# Reshaping a minibinder for a Leptospira ACT domain protein

The starting design is a helical, 81-residue minibinder that lays its third and fourth helices against an ACT domain-containing protein from Leptospira.

Target sequence: MIQFHYKENGGFYTVTLKTSETAPGTLHKMVKAMFFMGWEIVSGDIETIEEDGQFYSYDIFTLKSEETDSKIKASKLGVLMSSVFTDDFVLEEIIHHSSEIDLRNTFHLSADSRLEFEDVEFATRTKFSLEAPDRKGLLYFVTGVLKENGINIHSAKIRTDQTGNRAQDTFILSDTKGVGFAGTSLEDRVSRNILEISLNSSWK

Starting binder: DKEKLKKMTEKLISLAREAGFDDLAAQVRKKLQKDGEIDPKELMRFIIIALLRVDDDDKEAYKSLLKLFNDVQEFIEEMKK

On binder helix 3, Arg45, Ile48, Ile49, Leu51 and Leu52 cover a largely hydrophobic patch that includes target Met37, Val79, Phe89 and Ile94. Binder Leu52, Val54, Asp56 and Tyr62 gather around target Lys76. All structures and effects on binding here are computed, not measured.

## 1. Gln73 to Arg

Binder Gln73, on helix 4, has no steady target contact. What does a longer, positive side chain do?

Result: The mutant is predicted to bind more tightly and becomes the parent sequence. Arg73 hydrogen-bonds to target Ser82 and forms a salt bridge with Asp87, so both reach and charge probably help.

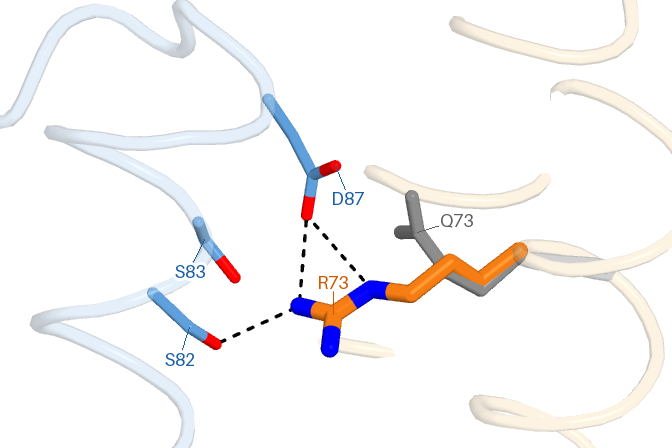
Gln73 (gray) to Arg (orange) near target Ser82, Ser83 and Asp87 (blue), with the old binder overlaid on the new pose. Throughout, dashed lines are the polar contacts of just the one model drawn; some don't hold up in repeat predictions, and the text doesn't count them.

## 2. Arg45 to Gln

Binder Arg45 rests against target Phe89. Can a shorter, neutral residue stand in?

Result: The modelled interaction gets weaker, so the parent sequence stays. Gln45 hydrogen-bonds to target Asp87, but the pose shifts and several binder residues leave Phe89, which may outweigh the new bond.

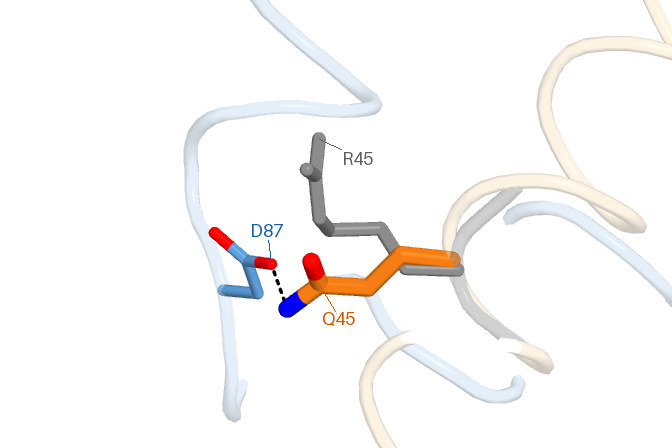
Arg45 to Gln beside target Asp87, with the old binder overlaid on the new pose.

## 3. Arg45 to Phe, Ile48 to Val

Both binder residues touch target Phe89, and Ile48 also meets Val79 and Ile94. How does a ring paired with a smaller neighbor fare?

Result: The modelled interface improves, and both changes are kept. Phe45 spans target Phe89, Glu93, Ile94 and His97, while Val48 retains Ile94. The ring plausibly suits this partly aromatic surface, though neither change is tested alone.

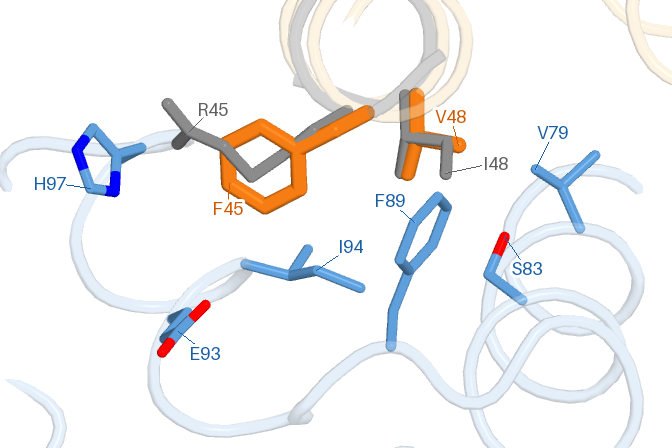
Arg45 to Phe and Ile48 to Val among target Val79, Phe89, Glu93, Ile94 and His97.

## 4. Gln27 to Lys, Lys41 to Arg

Binder Gln27, on helix 2, lacks a steady contact, while Lys41 touches target Phe89 and bonds to the Asp87 backbone. Do these swaps matter?

Result: Predicted affinity is about the same, and neither is kept. Lys27 only grazes target His97, and Arg41 preserves the backbone bond but leaves Phe89.

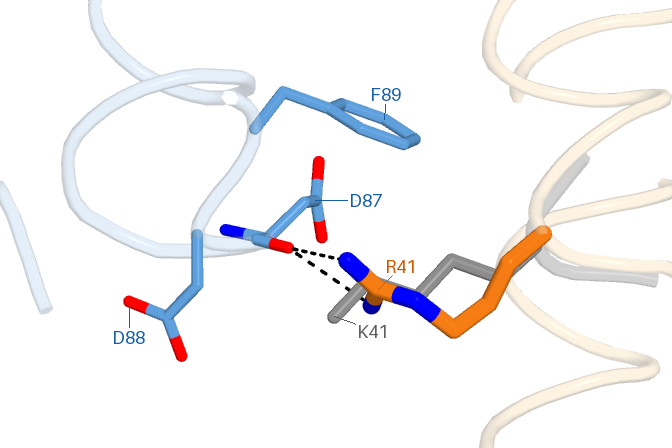
Lys41 to Arg near target Asp87, Asp88 and Phe89.

## 5. Gln27 to Lys, Ile49 to Val, Phe69 to Trp

Binder Ile49 meets target Ile94 and His97, Phe69 meets Val79, and Gln27 has no steady partner. What happens when all three change?

Result: The mutant scores above the parent sequence and replaces it. Trp69 covers target Val79 and Ser82, Val49 keeps His97, and Lys27 brushes it. The broader ring may fill the interface better, but the credit belongs to the set.

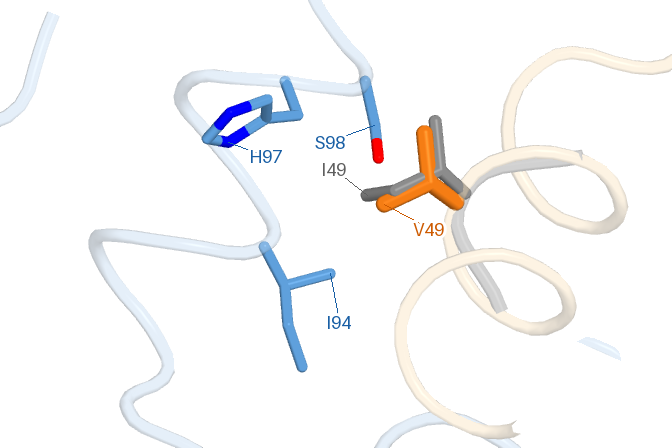
Ile49 to Val near target Ile94, His97 and Ser98.

## 6. Phe45 to Tyr, Leu51 to Tyr

Binder Phe45 sits among target Phe89, Glu93, Ile94 and His97, and Leu51 touches Val79. Do tyrosines suit these sites?

Result: The pair is expected to reduce affinity sharply and is dropped. The binder cannot be placed reliably, so contacts offer no explanation. A buried hydroxyl at 45 or excess bulk at 51 is possible.

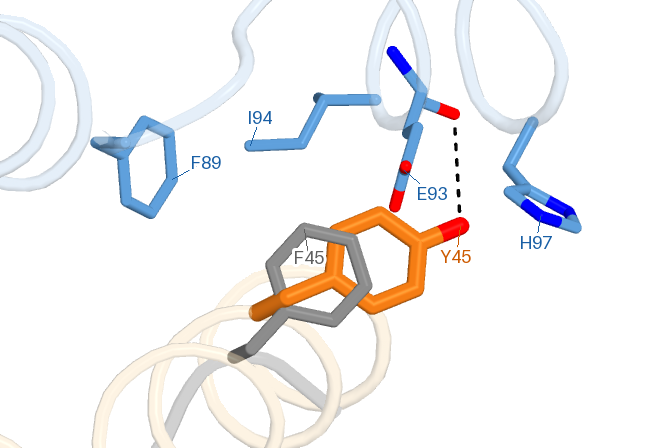
Phe45 to Tyr with target Phe89, Glu93, Ile94 and His97.

## 7. Leu52 to Phe, Arg53 to Ser

Binder Leu52 nestles against target Met37, Lys76 and Ser98, while Arg53 touches Ser98 and bonds to the His97 backbone. What if one grows and the other shrinks?

Result: The modelled interface deteriorates badly, and the parent sequence stands. Phe52 reaches target Leu80, Ile94 and Ile95, but the backbone bond from 52 to target Lys76 disappears, and Ser53 loses contact. The pose shifts, perhaps to accommodate the ring.

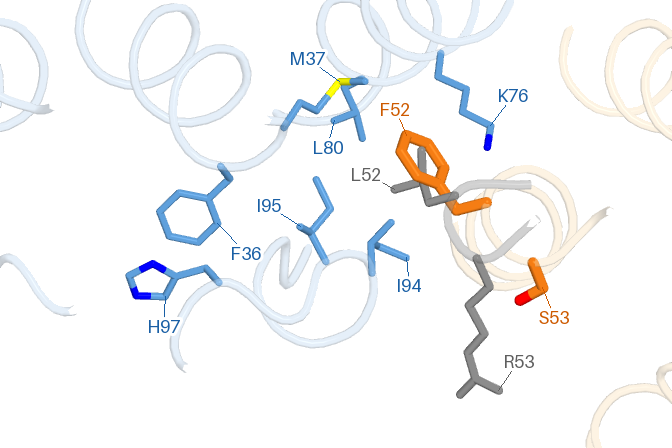
Leu52 to Phe and Arg53 to Ser near target Met37, Lys76, Leu80 and His97.

## 8. Lys41 to Arg

Binder Lys41 bonds to the backbone of target Asp87. What does arginine do on its own?

Result: The mutant scores level with the parent sequence and is set aside. Arg41 adds target Phe89 and the Asp88 backbone as partners, yet these bring no evident gain.

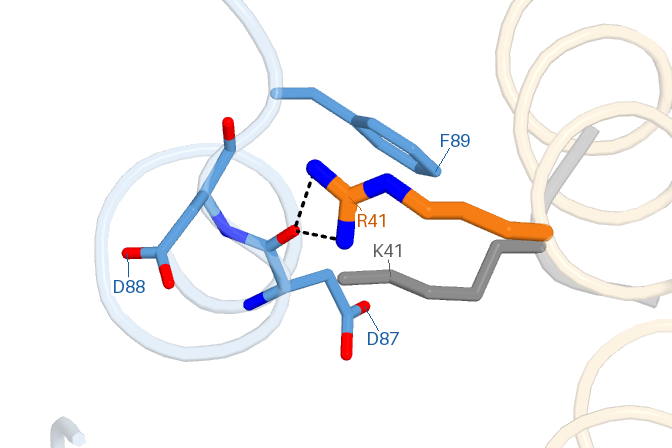
Lys41 to Arg beside target Asp87, Asp88 and Phe89.

## 9. Phe45 to Glu, Val48 to Ala, Tyr62 to Asn

Binder Phe45 and Val48 flank target Ile94, while Tyr62 lies along Ile72 and hydrogen-bonds to Ser75 and the Lys76 backbone. How do smaller residues compare?

Result: The mutant is predicted to bind far more weakly and is discarded. In a shifted pose, Glu45 approaches the like-charged target Asp87, Ala48 makes scant contact, and Asn62 loses Ser75. Repulsion and lost packing probably combine.

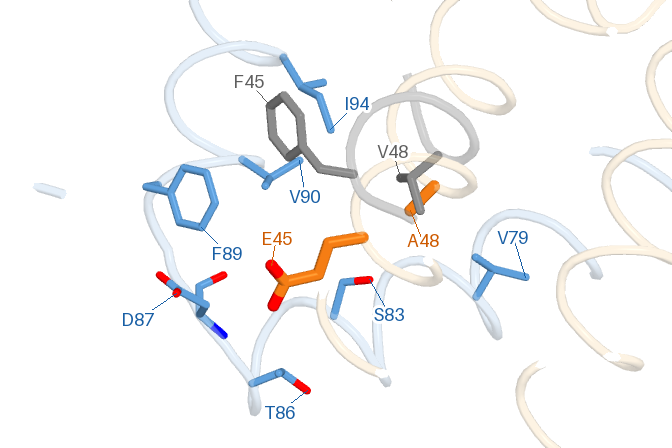
Phe45 to Glu and Val48 to Ala near target Val79, Asp87, Phe89 and Ile94.

## 10. Lys41 to Arg, Lys63 to Asp, Ile76 to Arg

Binder Lys41 bonds to target Asp87, while Lys63 and Ile76 on binder helix 4 have no steady partners. Does rearranging peripheral charge count?

Result: The modelled interaction is essentially unchanged, and nothing is kept. Arg76 pairs with target Asp87, Arg41 again adds Asp88 and Phe89, and Asp63 stays free. Binder Lys59 loses target Asp69 and Ile72, possibly offsetting any gain.

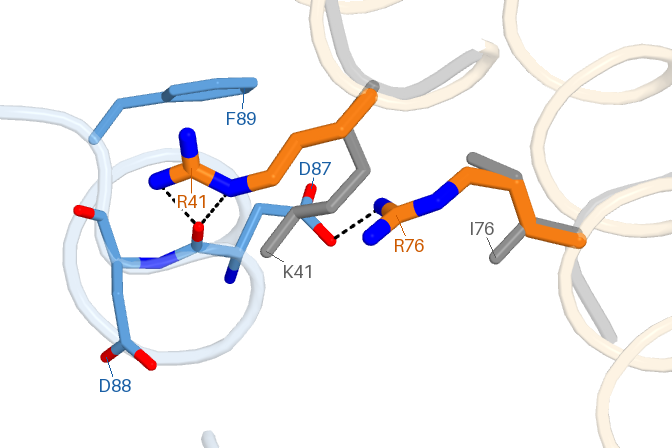
Lys41 to Arg and Ile76 to Arg near target Asp87, Asp88 and Phe89.

## 11. Met44 to Gly

Binder Met44, on helix 3, leans on target Asp87 and Phe89. What does removing its side chain do?

Result: Predicted binding holds steady, and Met44 stays. Gly44 hardly reaches target Phe89, suggesting that the methionine's contacts contribute little.

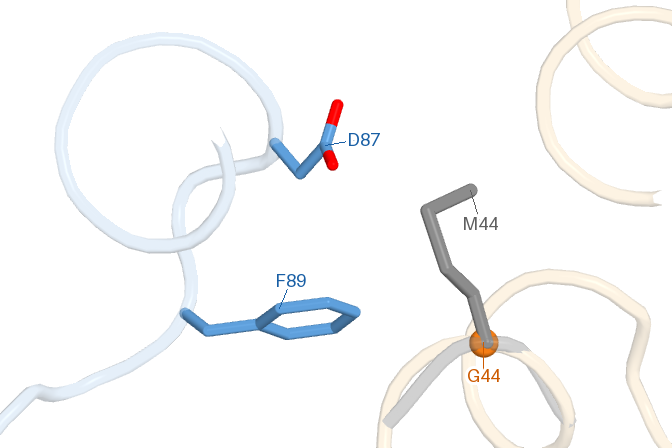
Met44 to Gly beside target Asp87 and Phe89.

## 12. Met44 to Arg, Leu52 to Gly

Binder Met44 borders target Asp87 and Phe89, and Leu52 sits between Met37, Lys76 and Ser98. How does trading hydrophobic bulk for charge work out?

Result: The mutant scores far below the parent sequence and is dropped. Arg44 forms a salt bridge with target Asp87, but Gly52 leaves its site nearly empty, and binder Phe45 loses target Ile94 and His97. Since position 44 tolerates glycine, losing leucine is the likelier cause.

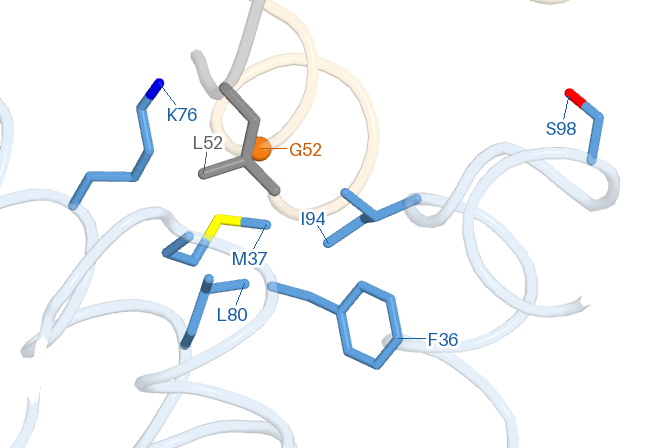
Leu52 to Gly among target Met37, Lys76, Ile94 and Ser98.

## 13. Leu51 to Ile, Asp56 to Asn, Trp69 to Leu

Binder Leu51 and Trp69 share target Val79, while loop residue Asp56 pairs with target Lys76 near the like-charged Glu67. What follows from neutralizing the loop and altering the packing?

Result: Expected affinity is similar, so the parent sequence remains. Asn56 hydrogen-bonds to target Glu67 and Lys76, Ile51 adds a backbone bond to Lys76, and Leu69 only skims Val79. Relieved repulsion may balance lost packing.

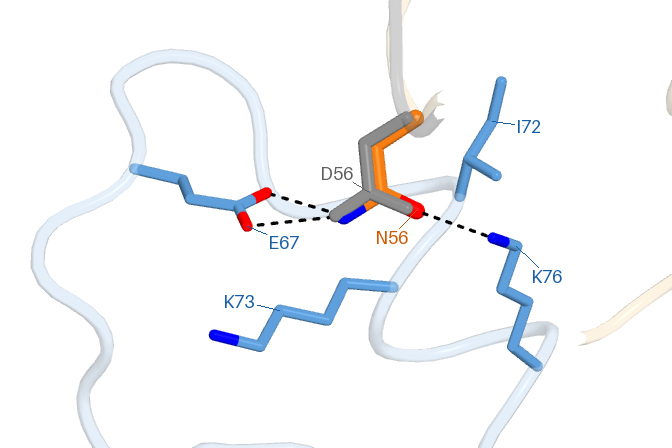
Asp56 to Asn near target Glu67 and Lys76.

## 14. Met44 to Gly, Arg53 to Lys, Asp56 to Gln

Binder Met44 touches target Phe89, Arg53 bonds to the His97 backbone, and Asp56 pairs with Lys76. Does changing them together shift the balance?

Result: The mutant scores about the same and is not adopted. Gly44 makes little contact, Lys53 retains target Ser98, and Gln56 bonds to Glu67 and the Lys73 backbone, perhaps compensating for the lost salt bridge.

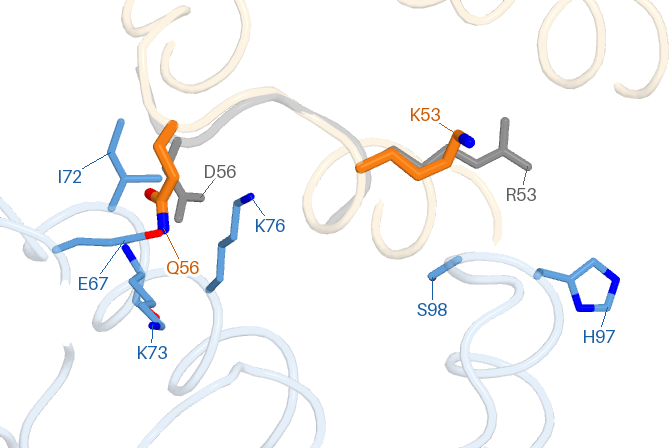
Asp56 to Gln and Arg53 to Lys near target Glu67, Lys73, His97 and Ser98.

## 15. Met44 to Gly, Arg53 to Lys

What if binder Met44, against target Phe89, and Arg53, against His97 and Ser98, change while Asp56 stays?

Result: Predicted affinity again hardly moves, and the parent sequence stays. Gly44 grazes target Phe89, and Lys53 touches Ser98 without the His97 bond, which appears dispensable.

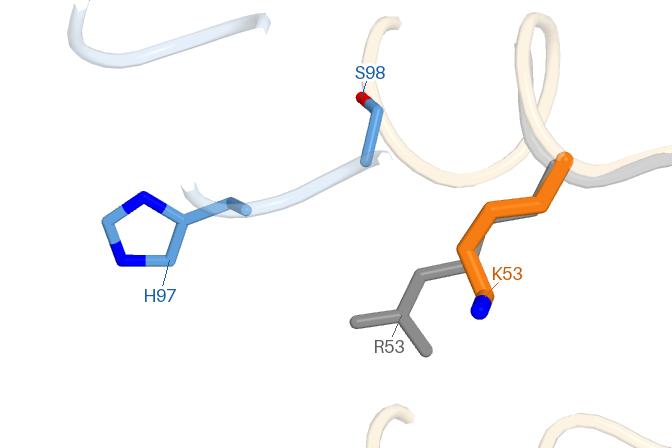
Arg53 to Lys beside target His97 and Ser98.

## 16. Lys27 to Leu, Tyr62 to Thr, Trp69 to Leu

Binder Lys27 brushes target His97, Tyr62 engages Ile72, Ser75 and Lys76, and Trp69 covers Val79 and Ser82. Can shorter side chains do these jobs?

Result: The modelled interaction gets much weaker, and the changes are rejected. No reliable pose emerges to explain why. Leu69 is tolerated in mutant 13 and position 27 is peripheral, so suspicion falls on losing Tyr62.

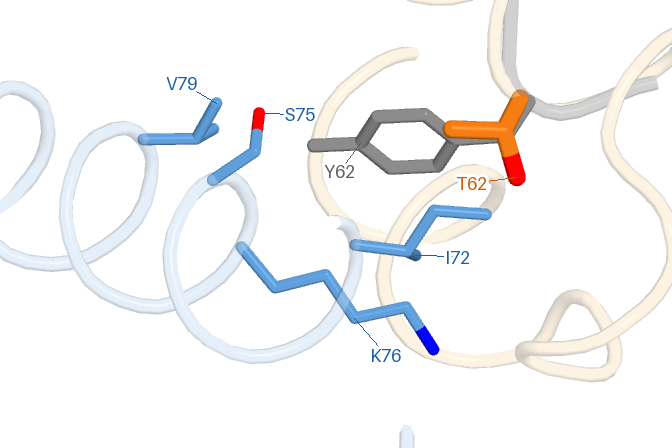
Tyr62 to Thr near target Ile72, Ser75 and Lys76, with the mutant overlaid on the earlier pose.

## 17. Lys31 to Ile, Ile76 to Arg

Neither binder Lys31, on helix 2, nor binder Ile76 steadily contacts the target. Is there anything to gain here?

Result: The mutant scores on a par with the parent sequence, which is retained. Ile31 stays unengaged, and Arg76 again forms a salt bridge with target Asp87, possibly too exposed to water to matter.

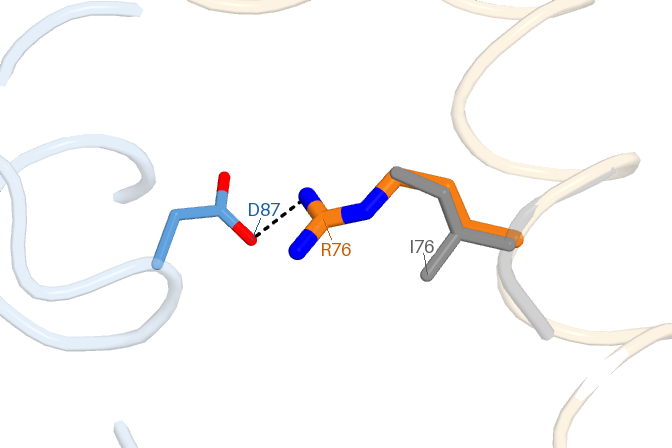
Ile76 to Arg beside target Asp87.

## What this target wants

The best design is mutant 5, which scores far above the start and has a confidently predicted interface. It carries Gln27 to Lys, Arg45 to Phe, Ile48 to Val, Ile49 to Val, Phe69 to Trp and Gln73 to Arg.

Final binder: DKEKLKKMTEKLISLAREAGFDDLAAKVRKKLQKDGEIDPKELMFFIVVALLRVDDDDKEAYKSLLKLWNDVREFIEEMKK

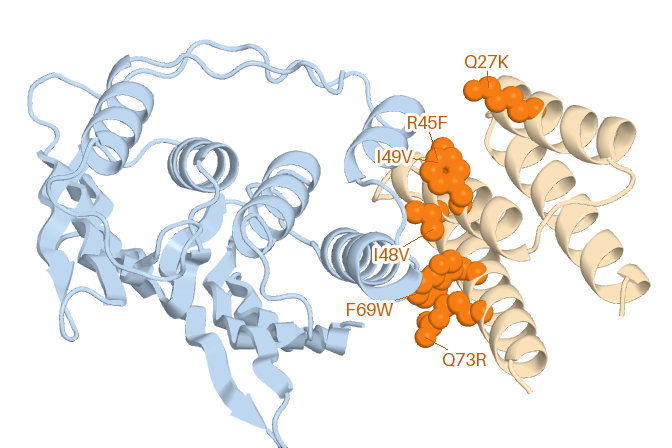
The final complex, with the target pale blue, the binder pale orange and side chains that differ from the start as orange spheres.

The predictions favor a binder anchored by Phe45 against target Phe89, Ile94 and His97, a medium-sized aliphatic Leu52 beside target Met37, and Tyr62 offering both ring and hydroxyl around target Ser75 and Lys76. These roles are inferred largely from combined changes. Aliphatic residues at binder positions 48, 49 and 51 and a hydrophobic one at 69 complete the face. Binder Arg73 is the only change predicted to help alone, although its initial contacts are not steady in the final model.

Binder positions 41, 44, 53 and 56 look more forgiving, and further salt bridges to target Asp87 bring no evident benefit. The predictions disfavor combinations that put Glu or Tyr at binder position 45, a ring at 51, Phe or Gly at 52, or a small residue at 62.